# Side-chain replacements in a minibinder for Trichuris succinate dehydrogenase assembly factor 2

The target is mitochondrial succinate dehydrogenase assembly factor 2 from Trichuris.

Target sequence: MHSKILSAVPRLVNLTSWRSCAQFTIPTRKAVPKDETLEVKRARLLYQSKKRGILENGILLGNFFSAYGSQLSPDQLATYDDLVNGGYPEWDLYYWICGLRPVPEEIKSDVLQMITVFVQGFRKKM

Starting binder: SELEEIERLYEERYREEKEELRKELAGNPELFKELEKEFDKEFKKKMEAFLKYFFPEEFRRRRRAQ

Co-folded model of the target and the binder:
């Protein structure tokens, strides 16, 4: 009896991202004021890069944007915004930025390539 | 080191998420204890997978020491 009950609660046991249970999260683009300046946009995107549904993406994207956020053009910031706020499952985003899965054509961009290069350099191989 | 800093980040996130679980299950502390065991195992697996991929040499040294 007990084992069948535990089998019926399998997805909730993914507790390292309990609050963000990605399979139950409706992709929702957060509202942004229409008069947002580039300075405010960079600050917002830094916060959103660090506060991801999985900690792994927060580490990788947070470090990327801390290093490169001030150097991105307005068009590149818009591309980055679309990527991190596009409602993609966090695990798909993780595997794309790590270069571990093929990137869908509609997601490809110079910004994503910059992130992938950064993430590969983040890796401490011997 | 970067590995130690990442471990602190994982432990901080772990503490926060476990406390939220405790609050949601305040009416059922025995269920919380049962889920806590699985939570701890999954947390460790996620952290070790990240460290193994990004810091493989240091991860191997720590596994050997344990």
């Amino acid at each position: 009896m007990h084992s069948k009950i535990l089998s019926a609660v399998p997805r909730l046991v993914n507790l390292t991202s309990w609050r963000s249970c990605a399979q139950f999260t409706i992709p929702t683009r957060k509202a942004v004021p229409k008069d947002e300046t580039l300075e405010v946009k960079r600050a917002r995107l830094l916060y959103q890069s660090k506060k991801r549904g999985i900690l792994e993406n927060g580490i990788l994207l947070g470090n990327f944007f801390s290093a490169y956020g001030s150097q991105l053009s307005p068009d590149q910031l818009a591309t980055y915004d679309d990527l991190v706020n596009g409602g993609y499952p966090e695990w798909d985003l993780y595997y794309w930025i790590c270069g571990l899965r093929p990137v869908p054509e509609e997601i490809k961009s110079d910004v994503l390539q910059m992130i992938t290069v950064f993430v590969q350099g983040f890796r401490k191989k011997m | 080191s970067e590995l130690e800093e990442i471990e602190r980040l994982y432990e901080e996130r772990y503490r926060e998420e476990k406390e939220e679980l405790r609050k949601e299950l305040a009416g059922n502390p025995e269920l919380f204890k049962e889920l806590e065991k699985e939570f701890d195992k999954e947390f460790k697996k996620k952290m070790e997978a990240f460290l193994k991929y990004f810091f493989p040499e240091e991860f191997r040294r720590r596994r050997r020491a344990q």

All structures here are predictions, and every gain, loss or preservation of binding is computed rather than measured.

## Binder helix 2 and its neighbours

The first mutant combines Leu35→Phe and Tyr53→Arg, and it badly underperforms the starting design in silico. In binder helix 2, Leu35 only grazes target Leu15, while Tyr53 rests against target Leu100 and Arg123 and makes a backbone hydrogen bond to the latter. The mutant has no reliable pose, though putting arginine beside arginine could cause repulsion.

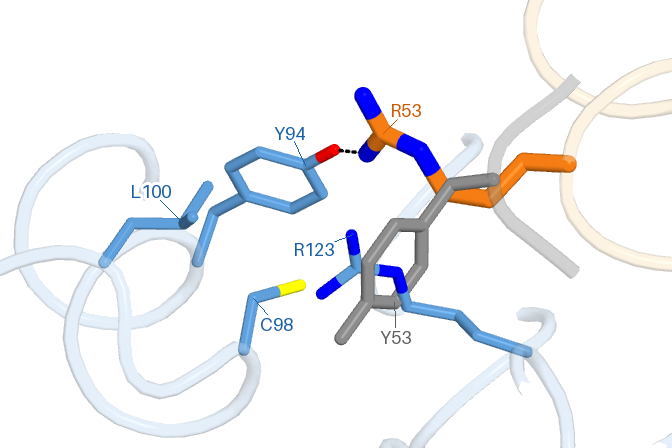
Tyr53→Arg near target Leu100 and Arg123, with the old side chain gray, the new one orange and target residues blue. Only one of the repeated predictions is pictured each time, with dashes for its possible hydrogen bonds; a bond that most other predictions lack is treated as absent in the text.

With Tyr10→Phe and Tyr53→Phe, computed binding also falls steeply. Both rings lose their hydroxyls, including the one with which Tyr10, in binder helix 1, hydrogen-bonds to target Glu56. No dependable complex emerges to show which loss matters.

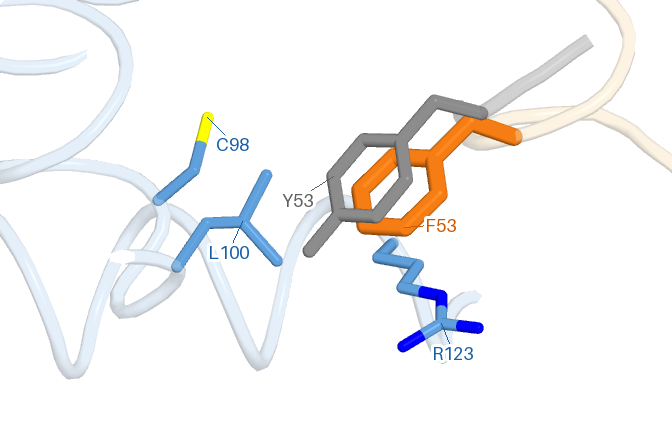
Tyr53→Phe beside target Cys98, Leu100 and Arg123.

Glu42→Phe with Pro56→Glu is expected to give a much weaker binder. Glu42 skims target Asn14, Leu15 and Thr16, and Pro56, in binder helix 3, skims target Lys124 and Lys125. These faint contacts do not explain the result, and the mutant's placement is uncertain.

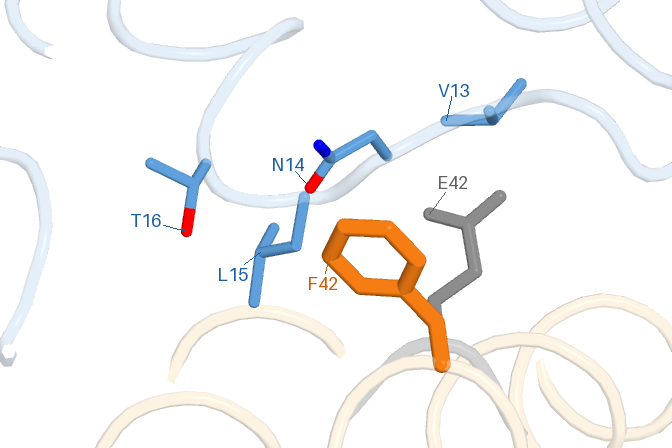
Glu42→Phe beside target Asn14, Leu15 and Thr16.

Glu2→Gln plus Tyr53→His underperforms by a wide margin in silico, with no trustworthy pose. Glutamine lacks the charge for Glu2's salt bridge from helix 1 to target Lys124, and histidine offers target Leu100 a smaller, more polar ring. Either could contribute.

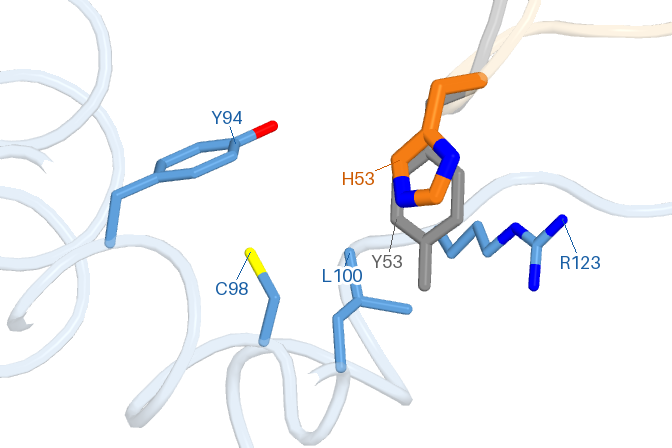
Tyr53→His, overlaid on the earlier design's pose, near target Leu100 and Arg123.

Computed binding drops sharply for Phe39→Ile with Tyr53→Glu. The replacements remove helix 2 rings that lay against target Leu15 and Leu100, respectively. Glutamate could in principle pair with target Arg123, but no credible pose supports this.

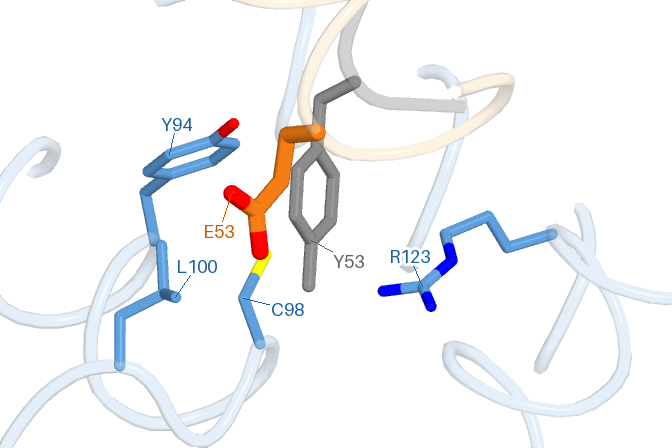
Tyr53→Glu near target Cys98, Leu100 and Arg123.

The mutant carrying Glu38→Asp and Phe55→His is expected to bind far more weakly and cannot be placed reliably. Glu38 has no lasting target contact, whereas Phe55, in the loop after helix 2, leans on target Phe122 and Lys124. Histidine may be too polar there, although aspartate could also unsettle the helix.

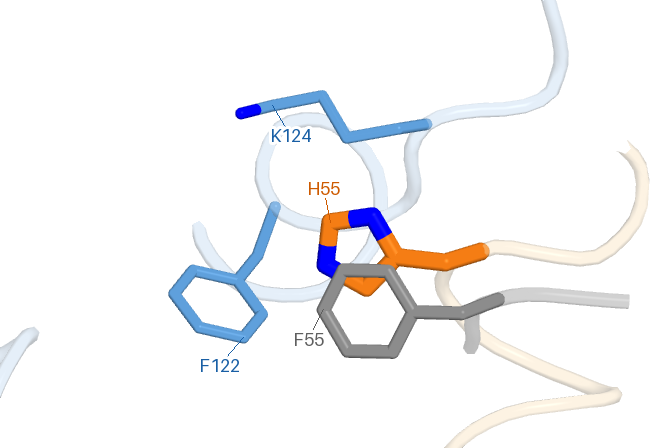
Phe55→His beside target Phe122 and Lys124.

Pairing Glu20→Ala with Tyr53→Glu again sends computed binding far down, leaving the pose unresolved. Glu20, in helix 1, merely brushes target Arg19, so suspicion falls on the recurring loss of Tyr53's packing.

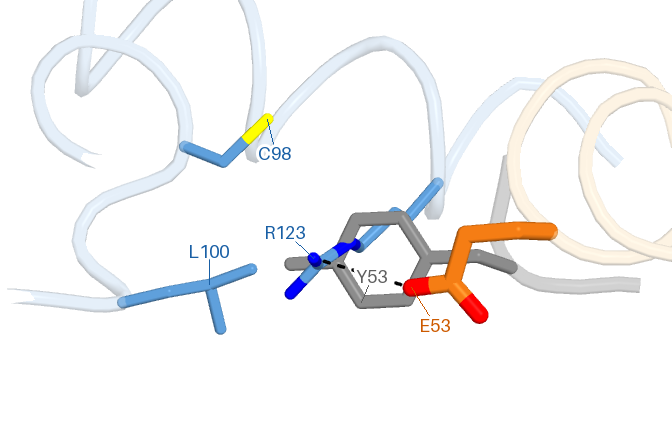
Tyr53→Glu alongside target Leu100 and Arg123.

Glu2→Gln with Tyr10→Arg heavily underperforms in silico. Besides giving up the salt bridge to target Lys124, it swaps the ring lying on target Leu55 for a flexible, charged chain. Without a convincing pose, the two effects cannot be separated.

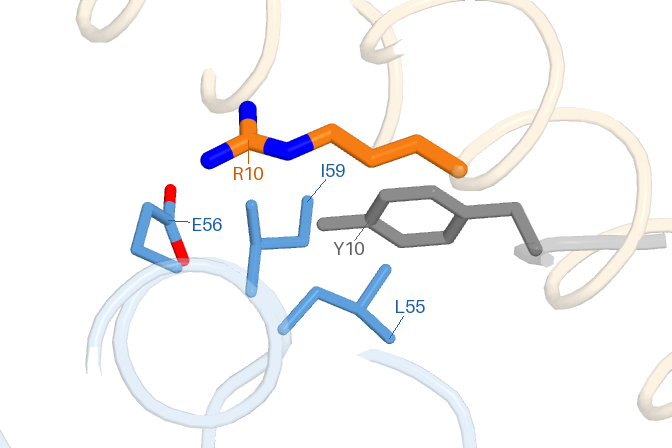
Tyr10→Arg near target Leu55, Glu56 and Ile59.

Phe39→Pro and Phe54→Tyr together yield a far weaker predicted binder with no settled pose. Proline may disrupt helix 2 where it meets target Leu15. Phe54 nestles among target Leu60, Val119, Phe122 and Arg123, with a backbone-to-backbone hydrogen bond to Lys124, and this largely nonpolar site may resist a hydroxyl. The starting sequence remains the working design.

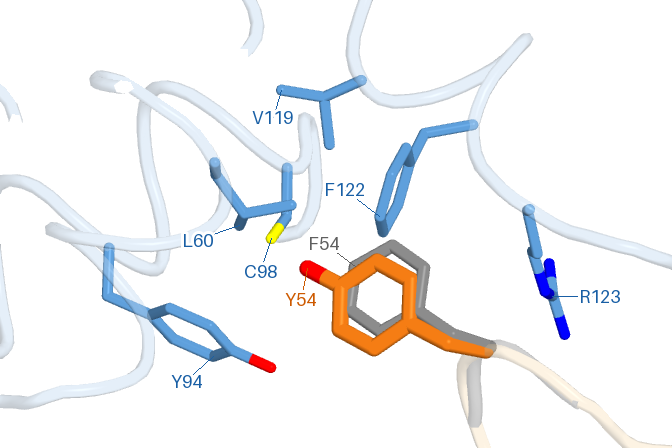
Phe54→Tyr, overlaid on the earlier design's pose, among target Leu60, Val119, Phe122 and Arg123.

## Around target Glu56 and Met126

Phe39→Leu with Lys46→Arg greatly outperforms the working design in silico. In helix 2, Arg46 keeps lysine's salt bridge to target Glu56 and also lies against target Trp91, plausibly because its flat, charged tip suits an aromatic ring. Leu39 just grazes target Thr16, whereas phenylalanine packed against Leu15. Binder Glu17 also gains a salt bridge to target Arg19. Neither replacement can be credited alone, and both enter the working design.

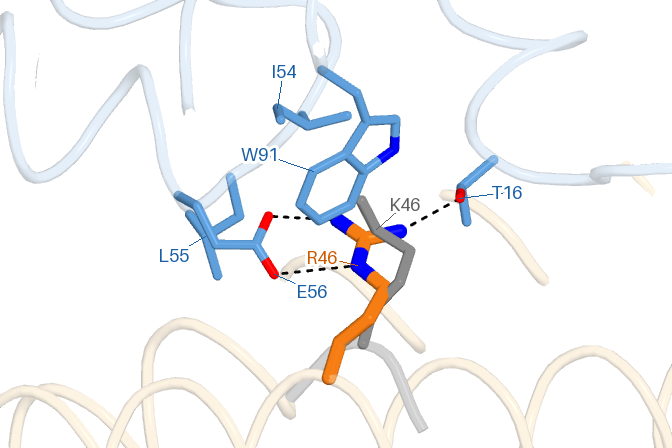
Lys46→Arg near target Glu56 and Trp91.

Computed binding goes up further with Asn28→Asp and Glu57→Ala. Binder loop position 28 makes no lasting target contact before or after. In helix 3, Glu57 has only slight contact with target Met126 in the working design, while alanine settles against it, perhaps a better match for that nonpolar side chain. Elsewhere, binder Glu24 gains a hydrogen bond to target Trp18, and binder Leu25 and Leu35 pack against target Trp18 and Asn14, respectively. Both replacements are carried forward.

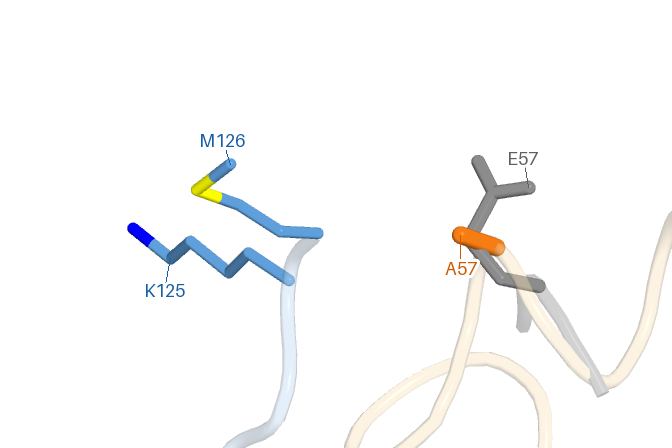
Glu57→Ala beside target Lys125 and Met126.

## Binder helix 1 and the target's Trp18 and Leu55 patches

Leu9→Gln with Glu20→Ala leaves computed binding essentially unchanged. In helix 1, Leu9 touches target Leu55 and Ile59, while glutamine keeps only Leu55. Position 20 has no stable contact either way, and binder Glu24 loses its hydrogen bond to target Trp18. These lost contacts seem dispensable, but the working design stays.

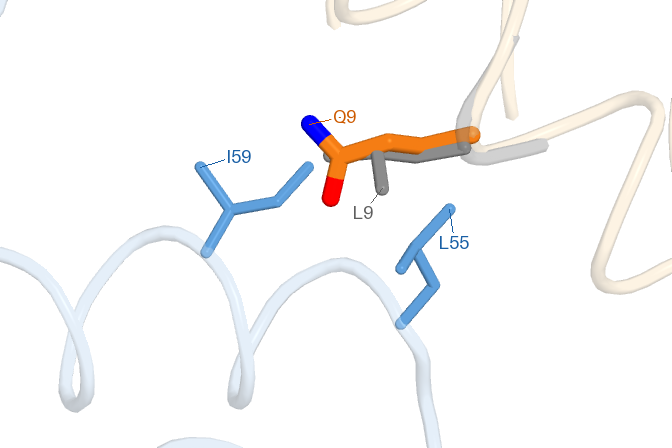
Leu9→Gln beside target Leu55 and Ile59.

Glu4→Asp plus Leu35→Gly performs about level with the working design in silico and is not kept. Position 4 stays off the interface, but glycine gives up Leu35's packing against target Asn14, Leu15 and Trp18. The pose shifts, and binder Leu21, Glu24 and Leu25 also lose their contacts with Trp18. That so little changes suggests this patch is secondary.

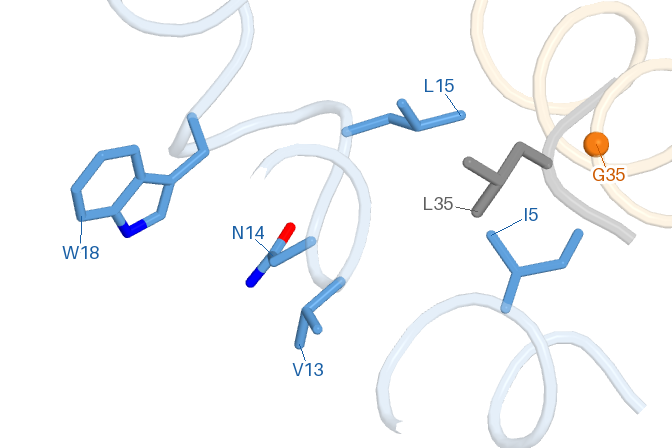
Leu35→Gly near target Asn14, Leu15 and Trp18.

The mutant with Tyr10→Phe and Glu20→Ala is expected to bind about as well as the working design, which is retained. Phe10 still covers target Leu55 and Glu56, without the hydrogen bond, and position 20 still makes no stable contact. Binder Glu42 gains packing on target Leu15, while binder Leu9 lets go of target Leu55, and binder Glu24 and Leu25 of Trp18. Tyr10's hydroxyl appears optional here, which points toward Tyr53→Phe in the earlier pairing, although the background differs.

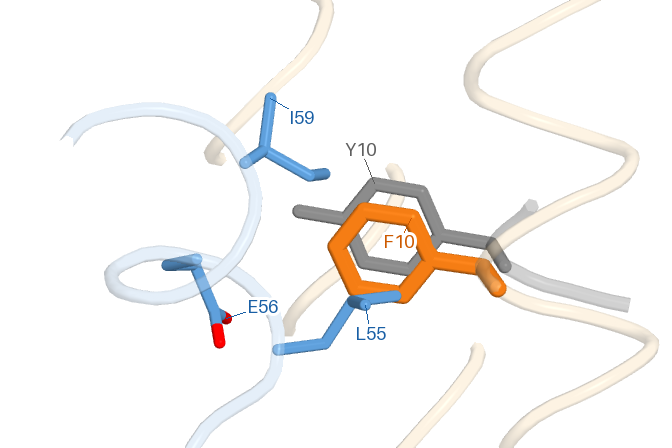
Tyr10→Phe near target Leu55, Glu56 and Ile59.

Glu2→Gln with Glu17→Trp makes computed binding plunge, and the pair is dropped. Helix 1 trades its salt bridges to target Lys124 and Arg19 for packing, with Gln2 on target Phe122 and Trp17 on target Trp18 and Cys21. As the pose shifts, binder Arg13 loses its hydrogen bond to the target Arg52 backbone, and binder Leu9 and Leu21 leave target Ile59 and Trp18. The new packing apparently cannot make up for these losses.

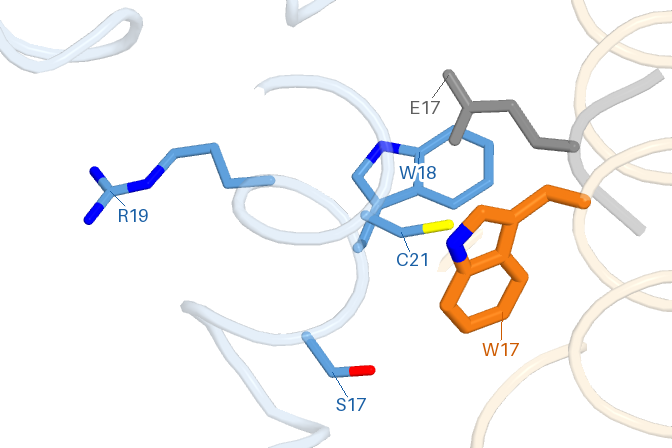
Glu17→Trp near target Trp18, Arg19 and Cys21.

Arg13→His with Tyr53→Leu falls far short of the working design in silico and is discarded. In helix 1, His13 still touches target Leu55 but lacks arginine's hydrogen bonds to the backbone of target Arg52 and Gly53, probably for want of reach. Leu53 keeps contact with target Arg123 but loses the backbone bond and the packing on Leu100. The binder shifts, picking up packing on target Leu12 and Met126 while losing the salt bridge to Lys124 and contacts with Trp18.

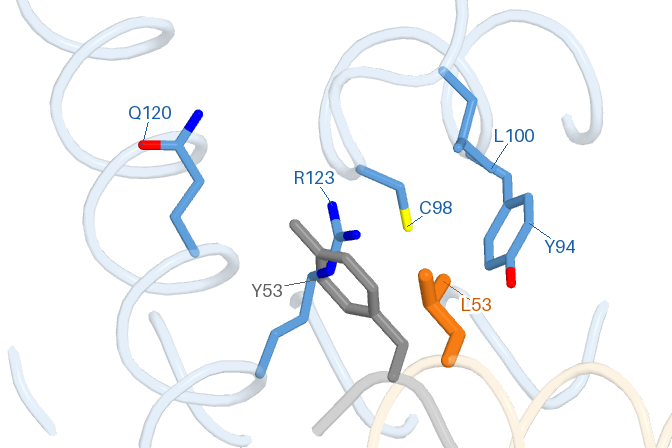
Tyr53→Leu near target Leu100 and Arg123.

Computed binding holds roughly steady with Glu24→Phe and Arg64→Ala, so neither is adopted. In helix 1, Phe24 packs against target Trp18 in place of glutamate's hydrogen bond, while position 64, in helix 3, has no lasting contact in either form. Binder Leu25 and Leu35 lose Trp18, and Leu35 also loses target Leu15, so gains and losses may cancel.

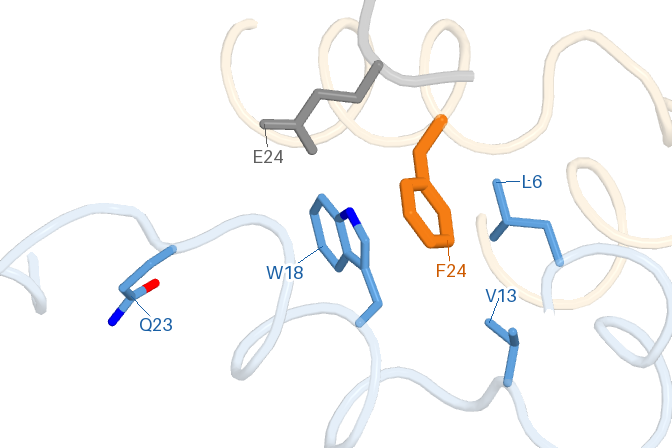
Glu24→Phe near target Val13 and Trp18.

## The whole interface

The best design carries Asn28→Asp, Phe39→Leu, Lys46→Arg and Glu57→Ala. It far outperforms the start in silico, and its interface is confidently predicted.

Final binder: SELEEIERLYEERYREEKEELRKELAGDPELFKELEKELDKEFKKRMEAFLKYFFPAEFRRRRRAQ

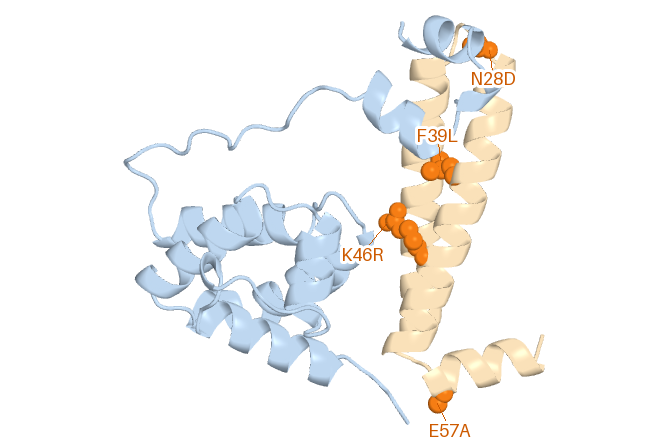
The final complex, with the target pale blue, the binder pale orange and side chains that differ from the start as orange spheres.

The predictions favor an aromatic cluster: binder Phe50 on target Glu56, Ile59 and Leu60, Tyr53 on target Leu100 and Arg123, and Phe54 and Phe55 around target Phe122. Every mutant altering positions 53, 54 or 55 fares much worse in silico, though each carries a second replacement and Phe50 is untested.

They also favor charged side chains with specific partners: binder Arg46 at target Glu56 and Trp91, Glu2 and Glu17 opposite target Lys124 and Arg19, and Arg13 reaching the target backbone at Arg52 and Gly53. Binder position 10 takes tyrosine or phenylalanine, while leucine at 39 and alanine at 57, each introduced as half of a pair, accompany the predicted gains.

Binder position 9 and the contacts around target Trp18 look more forgiving, but varying them brings no computed benefit. The changes to avoid, by these predictions, are replacing Tyr53, making the aromatic cluster more polar, putting proline inside helix 2, and trading the salt bridges of helix 1 for packing.